Engineer: The target is a GLPGLI family protein from Bacteroidales.

Target sequence: MRKIYLFLVGLCWFLPTNAQLPVIPVSIDKYTVIDTINYFVTYELTIVNNPEESKKPAKDIVVLEVGNKILKSYSKLLYQADSIISILTKKGTRAVPLFQELVPPVIVYKNYPKGENTVVYRTFMSGPIMEYVENIPTFEWKVFTEKQTILGYTCQKATTSFRGRVYEAWFTPEIPIKEGPYKFAGLPGLILQIADAQNHYSYTCIGIQKSNKKTPIVFWEWDTQKTNREKLNSMIKRMHQQPADFAVSIGTKLRYPGKSEAEVKKISYPYNPIELE

Starting minibinder sequence: KIRIVVGVGDEPYLEIEQDRDDDDDFEDVDIDDLLDDLQEELDEMGFDIEVEADVEDDDLMFRVYDKETGELVAKLAVFVDDDDLDKFRARHR

Backbone model:
Amino acid sequence: MRKIYLFLVGLCWFLPTNAQLPVIPVSIDKYTVIDTINYFVTYELTIVNNPEESKKPAKDIVVLEVGNKILKSYSKLLYQADSIISILTKKGTRAVPLFQELVPPVIVYKNYPKGENTVVYRTFMSGPIMEYVENIPTFEWKVFTEKQTILGYTCQKATTSFRGRVYEAWFTPEIPIKEGPYKFAGLPGLILQIADAQNHYSYTCIGIQKSNKKTPIVFWEWDTQKTNREKLNSMIKRMHQQPADFAVSIGTKLRYPGKSEAEVKKISYPYNPIELE
Amino acid sequence: KIRIVVGVGDEPYLEIEQDRDDDDDFEDVDIDDLLDDLQEELDEMGFDIEVEADVEDDDLMFRVYDKETGELVAKLAVFVDDDDLDKFRARHR
Repeated sequence: MRKIYLFLVGLCWFLPTNAQLPVIPVSIDKYTVIDTINYFVTYELTIVNNPEESKKPAKDIVVLEVGNKILKSYSKLLYQADSIISILTKKGTRAVPLFQELVPPVIVYKNYPKGENTVVYRTFMSGPIMEYVENIPTFEWKVFTEKQTILGYTCQKATTSFRGRVYEAWFTPEIPIKEGPYKFAGLPGLILQIADAQNHYSYTCIGIQKSNKKTPIVFWEWDTQKTNREKLNSMIKRMHQQPADFAVSIGTKLRYPGKSEAEVKKISYPYNPIELE
Repeated sequence: KIRIVVGVGDEPYLEIEQDRDDDDDFEDVDIDDLLDDLQEELDEMGFDIEVEADVEDDDLMFRVYDKETGELVAKLAVFVDDDDLDKFRARHR
């Protein structure tokens, strides 16, 4: 009786869930002003990092800063962590995260440079911050007559395929901004909801705030390694699937209490990126 | 040296060794004042979070909560001088 009970309890506690290595906070003190914010559009992002588990999805807050010409899509949770660490450092202390939500560590500077997106991705631990530039993607939207009210706005349904996922979006022509979170764009109104068909990535707008202050859109001047999308995607896959090898490549060693080096070398994290291709 | 430990239960651990010079240069700090100043700056930046301090196994921890939901959204190990930690511990037993 007791052995069966302990086995079931122990099994629940040993099941890996949304494990991965942390993204270490970075300094945000150096930046270039690249535009002025007209709107803050705030999305709740839900993420299924491991589709093979029935665990609660990870949650992020994604901010889309809408400028005159440039937009910036980024994780508010990572920005909060960077801000806390920056403040503590200026006050003469150091801090490291022990726990934070497992969110995509990506920033998209949209239409910067003009006609292109700059994508910045933060790798695990003290790994390099990667940067690539690509042409703004062209989305082939199919627009439907279905309507839905979101935050009091009349929205229309649209669908597209993008880099291995099928998306359903709801956009409002009442806000004539042809943009959305992440890389999504090209509908004749602001995207207020978008999710892939498997519901692994779901953005839902929870607020739109017009800025009456001249708050800048800033480009954070991090020491980045320039790359391209295909090379970065390969690196992201490798660091999830072979984290021990990744740790060695950045000058450290992954250790796991109660495991040998051979067992640690076998550790693999779930890999379910927003771009499958 | 600073050691970063990640995970709960069977989570992987990461050990990063940094130059010892960073570890030796902690300034004297009143931890209650640090926490108050941090909270004030976060409020001024428009973050809707609350930071609470506690001591776990001789380590100073800051727990970050969403003010609206009450959910824990981050936990940080904060490195301070042992004397400053002892003063904080004595004040807050």

Analyst: Every structure and binding effect here is a model's prediction, not an experimental finding.

Engineer: What happens with phenylalanine in place of Ala74, on the binder's fifth strand?

Analyst: Predicted binding is stronger, and this mutant becomes the incumbent. Alanine only grazes the target's Phe99, whereas the ring rests against its Gln80, Ala81, Ile84 and Phe99. Binder Val73 also gains target Leu77, though a few other contacts disappear. The ring probably fills space that a methyl group leaves empty beside the target's helix.

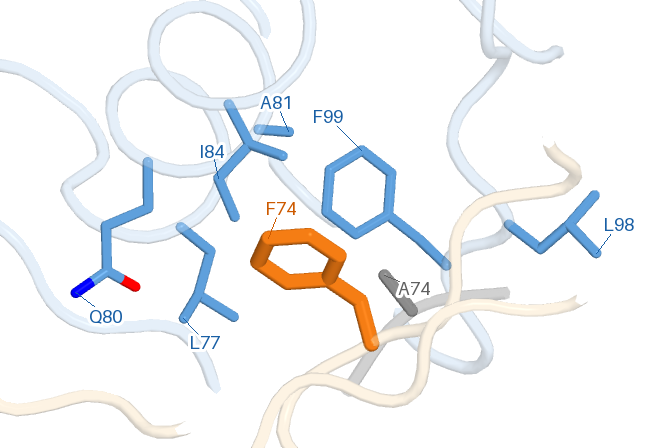
Phenylalanine (orange) in place of Ala74 (gray), with target residues including Gln80, Ala81, Ile84 and Phe99 in blue. Here and below, any dashes link polar atoms that lie close in one sampled model; the text counts only contacts that most of the models share.

Engineer: What about valine in place of Pro12 and proline in place of Tyr13, both in a loop, with arginine in place of Lys75 on the fifth strand?

Analyst: The ranking is about the same, so the incumbent stays. The binder repositions, position 12 eases away from target Tyr256, and position 13 trades target Pro257 for Val9. Arginine keeps the hydrogen bond to target Leu98, which joins backbone to backbone.

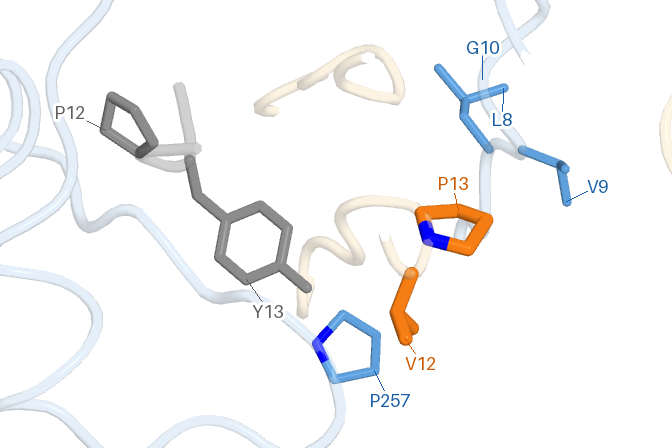
Valine in place of Pro12 and proline in place of Tyr13 near target Val9 and Pro257, with the old binder overlaid on the new pose.

Engineer: And glutamate in place of Phe79, in the loop after the fifth strand?

Analyst: Predicted affinity is essentially unchanged, and Phe79 remains. Glutamate preserves the backbone hydrogen bond to target Arg94 and adds a salt bridge to it, but loses the ring's contact with target Val96. The gain and loss may cancel.

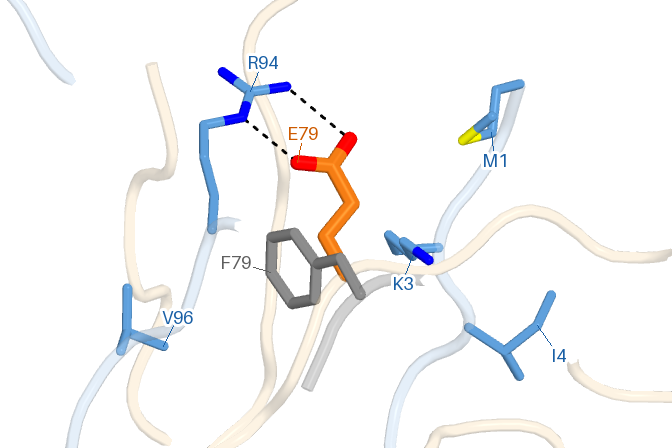
Glutamate in place of Phe79, with target residues including Arg94 and Val96.

Engineer: How about leucine in place of Asp23 in a loop, leucine in place of Glu41 on the first helix, and valine in place of Ile49 on the third strand?

Analyst: That mutant ranks worse than the incumbent and is dropped. Leu41 still meets target Ile87 but cannot form glutamate's salt bridge with target Lys91. The shorter Val49 scarcely reaches target Gln80, and position 23, previously free, merely brushes target Arg94. The lost bridge is a plausible cause, though it is not isolated.

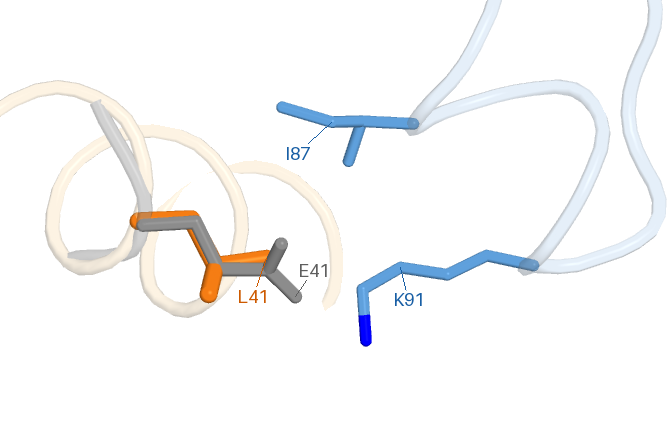
Leucine in place of Glu41, beside target Ile87 and Lys91.

Engineer: What comes of arginine in place of Ile2 on the first strand, aspartate in place of Tyr13 in its loop, and valine in place of Leu76 on the fifth strand?

Analyst: Predicted affinity rises, and all three mutations join Phe74 in the incumbent. The contacts offer no clear explanation. Position 2 loses a faint touch on target Arg94, and Asp13 only skims target Arg255 to Pro257, where tyrosine leaned on Pro257. Leucine's close fit against target Ile84, Ile85 and Pro97 gives way to lighter, more scattered contacts. The binder settles differently, perhaps fitting better overall, but no single mutation can take the credit.

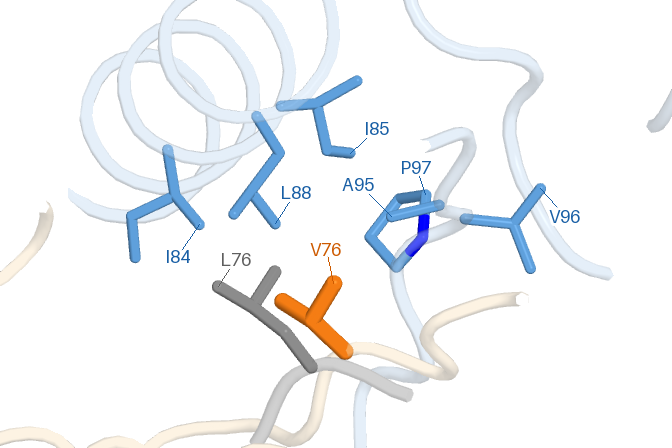
Valine in place of Leu76, among target Ile84, Ile85, Leu88, Ala95, Val96 and Pro97.

Engineer: What does phenylalanine in place of Leu14 do on the second strand?

Analyst: It ranks level with the incumbent and is not kept. Leucine touches target Pro22, while the ring, with the binder repositioned, also reaches Leu21, Leu254 and Tyr256. A wider footprint need not strengthen predicted binding.

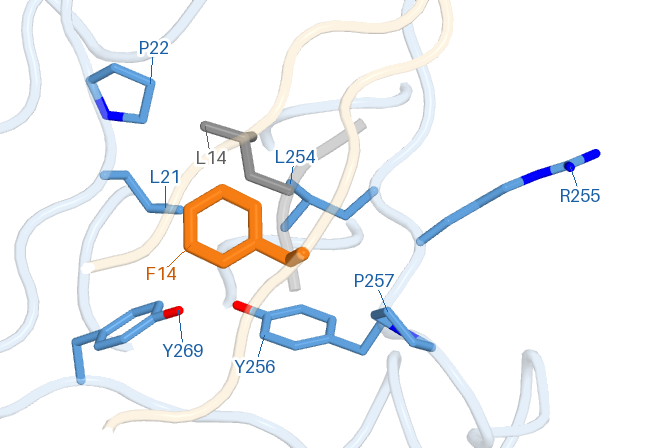
Phenylalanine in place of Leu14 near target Leu21, Pro22, Leu254 and Tyr256, with the old binder overlaid on the new pose.

Engineer: And asparagine in place of Asp57, in a loop?

Analyst: Predicted binding holds steady, so Asp57 stays. Neither side chain has a lasting contact with the target, which may be why removing the charge matters little.

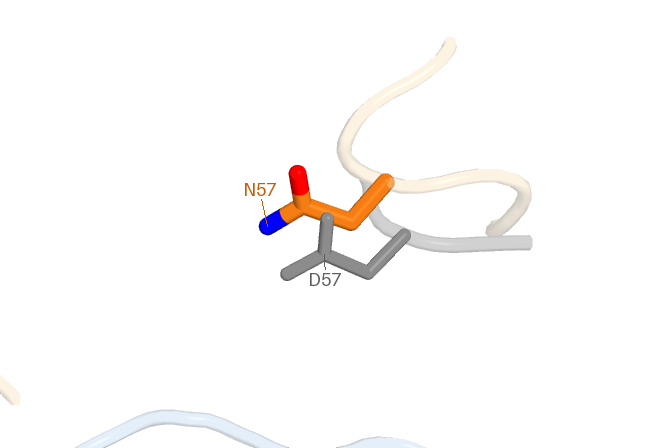
Asparagine in place of Asp57, with no target residue near enough to draw.

Engineer: Suppose we have methionine in place of Leu38 on the first helix, glutamine in place of Phe62 on the fourth strand, and lysine in place of Phe79 in its loop?

Analyst: This mutant underperforms in silico by a wide margin and is discarded. Position 38 keeps target Ile87 but exchanges Ile84 for Leu88. Polar Gln62 hardly reaches target Leu88, which phenylalanine covered. Lys79 retains the backbone bond to target Arg94 without the ring's packing, and binder Arg20 now lies near that same positive residue. Poorer hydrophobic packing and charge repulsion could both contribute, but their shares cannot be separated.

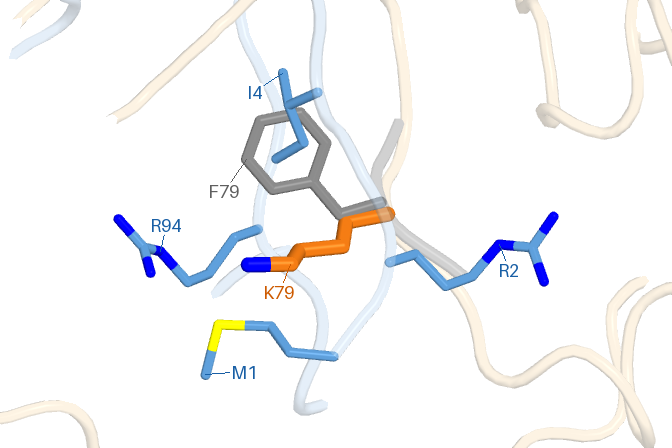
Lysine in place of Phe79, with target Met1, Arg2, Ile4 and Arg94.

Engineer: How does phenylalanine in place of Val6 fare, on the first strand?

Analyst: It performs much like the incumbent in silico, and Val6 is retained. Valine contacts target Leu98, and the ring adds Pro22 and Val96 as the binder adjusts. There seems to be room for bulk here, with little reward for it.

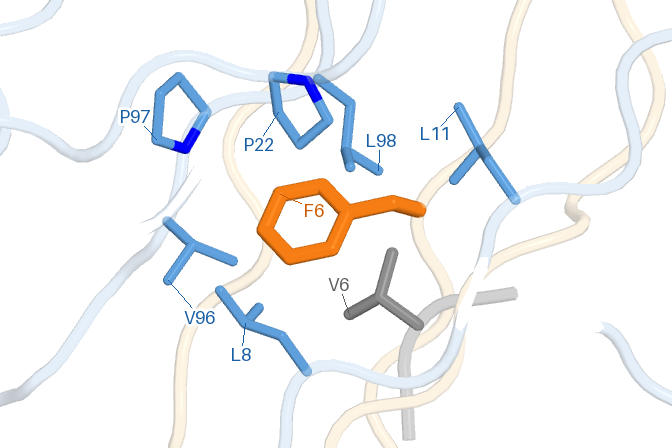
Phenylalanine in place of Val6, with target residues including Pro22, Val96 and Leu98.

Engineer: What about tyrosine in place of Glu15 on the second strand, with isoleucine in place of Leu38 and asparagine in place of Met45 on the first helix?

Analyst: Predicted affinity falls, so none is carried forward. Position 15 loses a slight contact with target Arg255, and position 45 loses its light touches on the target helix. Ile38 keeps target Ile87 but moves from Ile84 to Leu88, and the salt bridge from binder Glu41 to target Lys91 disappears. Isoleucine branches closer to the backbone than leucine and may seat the helix differently, although the other mutations could matter too.

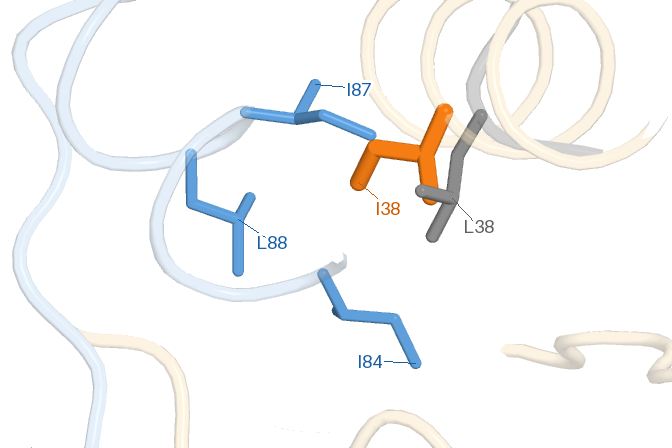
Isoleucine in place of Leu38, beside target Ile84, Ile87 and Leu88.

Engineer: And leucine in place of Phe47, in the loop after that helix?

Analyst: The ranking hardly moves, leaving Phe47 in the incumbent. The ring lies against target Tyr79, Gln80 and Ser83. Leucine keeps Tyr79 and makes a backbone hydrogen bond to Gln80, while binder Met45 and Ile49 pick up target Ser83 and Ile84, respectively. These neighbours may compensate for the smaller side chain.

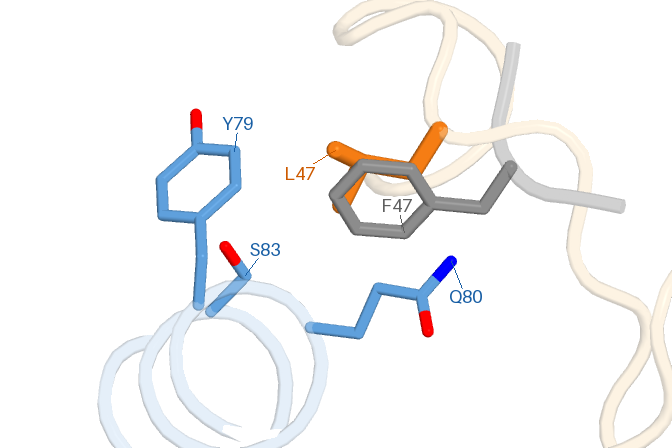
Leucine in place of Phe47, with target Tyr79, Gln80 and Ser83.

Engineer: What is the effect of isoleucine in place of Val5, on the first strand?

Analyst: Predicted binding is similar, and the mutation is left behind. Valine only brushes target Arg2 and isoleucine finds no consistent partner, so there is apparently little at stake.

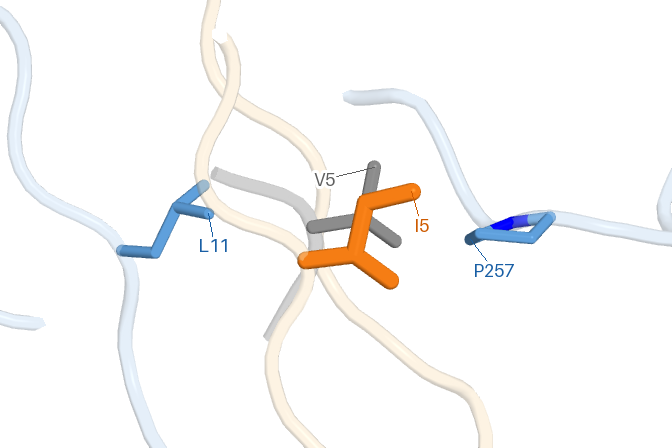
Isoleucine in place of Val5 with target Leu11 and Pro257, the old binder overlaid on the new pose.

Engineer: And leucine in place of Glu17, on the second strand?

Analyst: It ranks alongside the incumbent, which keeps Glu17. Glutamate has no stable target contact, and leucine just grazes target Ile4, probably burying too little surface to help.

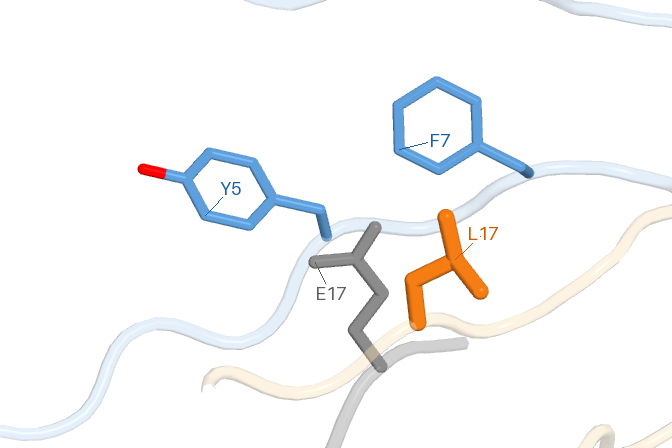
Leucine in place of Glu17 with target Tyr5 and Phe7, the old binder overlaid on the new pose.

Engineer: What follows from arginine in place of Glu11 in a loop, plus glutamate in place of Asp37 and isoleucine in place of Leu38 on the first helix?

Analyst: The combination is predicted to diminish binding, so the incumbent stands. Arg11 reaches target Pro16 where glutamate had no partner, and Glu37 preserves the salt bridge to target Lys91. Ile38, however, gives up target Ile84 and Ile87 for Leu88. Each mutant so far that replaces Leu38 loses its Ile84 contact and ranks worse, which suggests that leucine's shape matters, though it never changes alone.

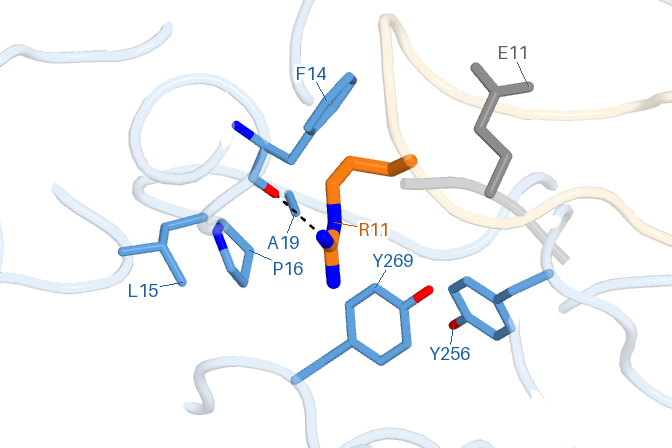
Arginine in place of Glu11, with target residues including Phe14, Leu15 and Pro16.

Engineer: How about leucine in place of Ala77, on the fifth strand?

Analyst: Predicted affinity stays about level, and alanine remains. Both residues hydrogen bond to target Val96 through the backbone, and leucine adds side-chain contact with target Val96 and Leu98. The strand pairing seems to be what counts at this position.

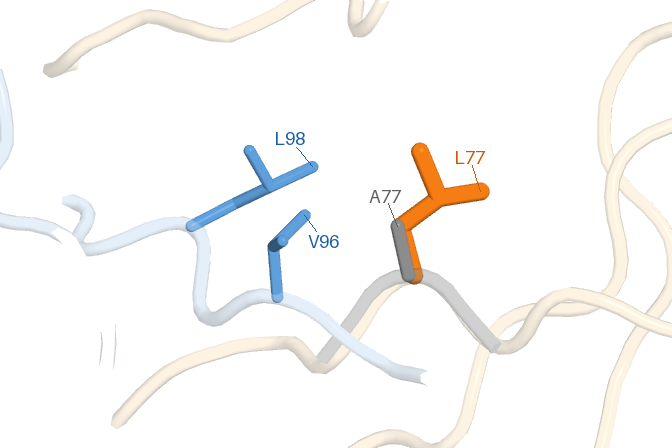
Leucine in place of Ala77, beside target Val96 and Leu98.

Engineer: And leucine in place of Met45, on the first helix?

Analyst: It ranks about the same and is not adopted. Methionine lightly touches target Tyr79, Ser83 and Ile87, and leucine skims only Ile87. The position appears peripheral with either side chain.

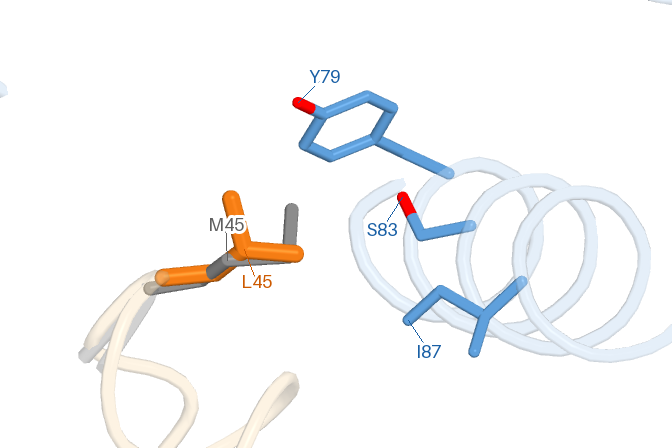
Leucine in place of Met45, with target Tyr79, Ser83 and Ile87.

Engineer: Which design is best overall?

Analyst: The incumbent, with arginine in place of Ile2, aspartate in place of Tyr13, phenylalanine in place of Ala74 and valine in place of Leu76. It ranks far better than the start, and its interface is predicted with confidence.

Final sequence: KRRIVVGVGDEPDLEIEQDRDDDDDFEDVDIDDLLDDLQEELDEMGFDIEVEADVEDDDLMFRVYDKETGELVFKVAVFVDDDDLDKFRARHR

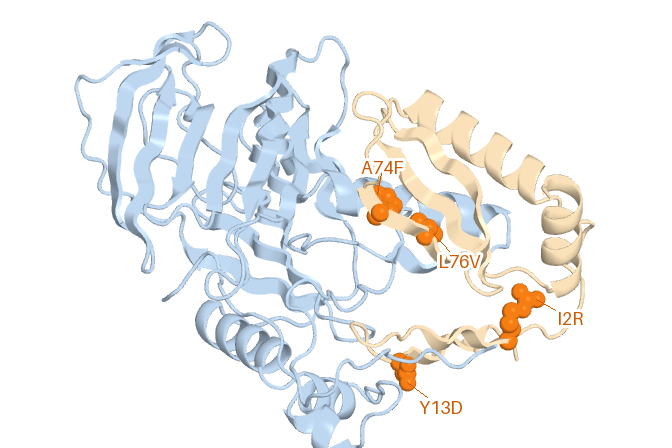
The final complex, with the target pale blue, the binder pale orange and the side chains that differ from the start as orange spheres.

Engineer: So what does this target want from a binder?

Analyst: The predictions favor hydrophobic cover for the target helix around Ile84, Ile87 and Leu88, supplied by binder Leu34, Leu38, Leu42, Phe62 and Val64. The clearest single gain is an aromatic ring at binder position 74, between that helix and target Phe99. At position 47, either phenylalanine or leucine serves against target Tyr79. Acidic side chains at binder positions 37 and 41 pair with target Lys91.

They also favor a binder strand running along the target's, with positions 75, 77 and 79 bonding to the backbone of target Leu98, Val96 and Arg94. Those bonds survive varied side chains, and extra bulk at binder positions 6, 14 or 77 brings no predicted benefit.

The cautions are less certain because they come from combined mutations. The predictions lean against replacing Leu38, making position 62 polar, removing the acid at position 41, or bringing positive charge near target Arg94.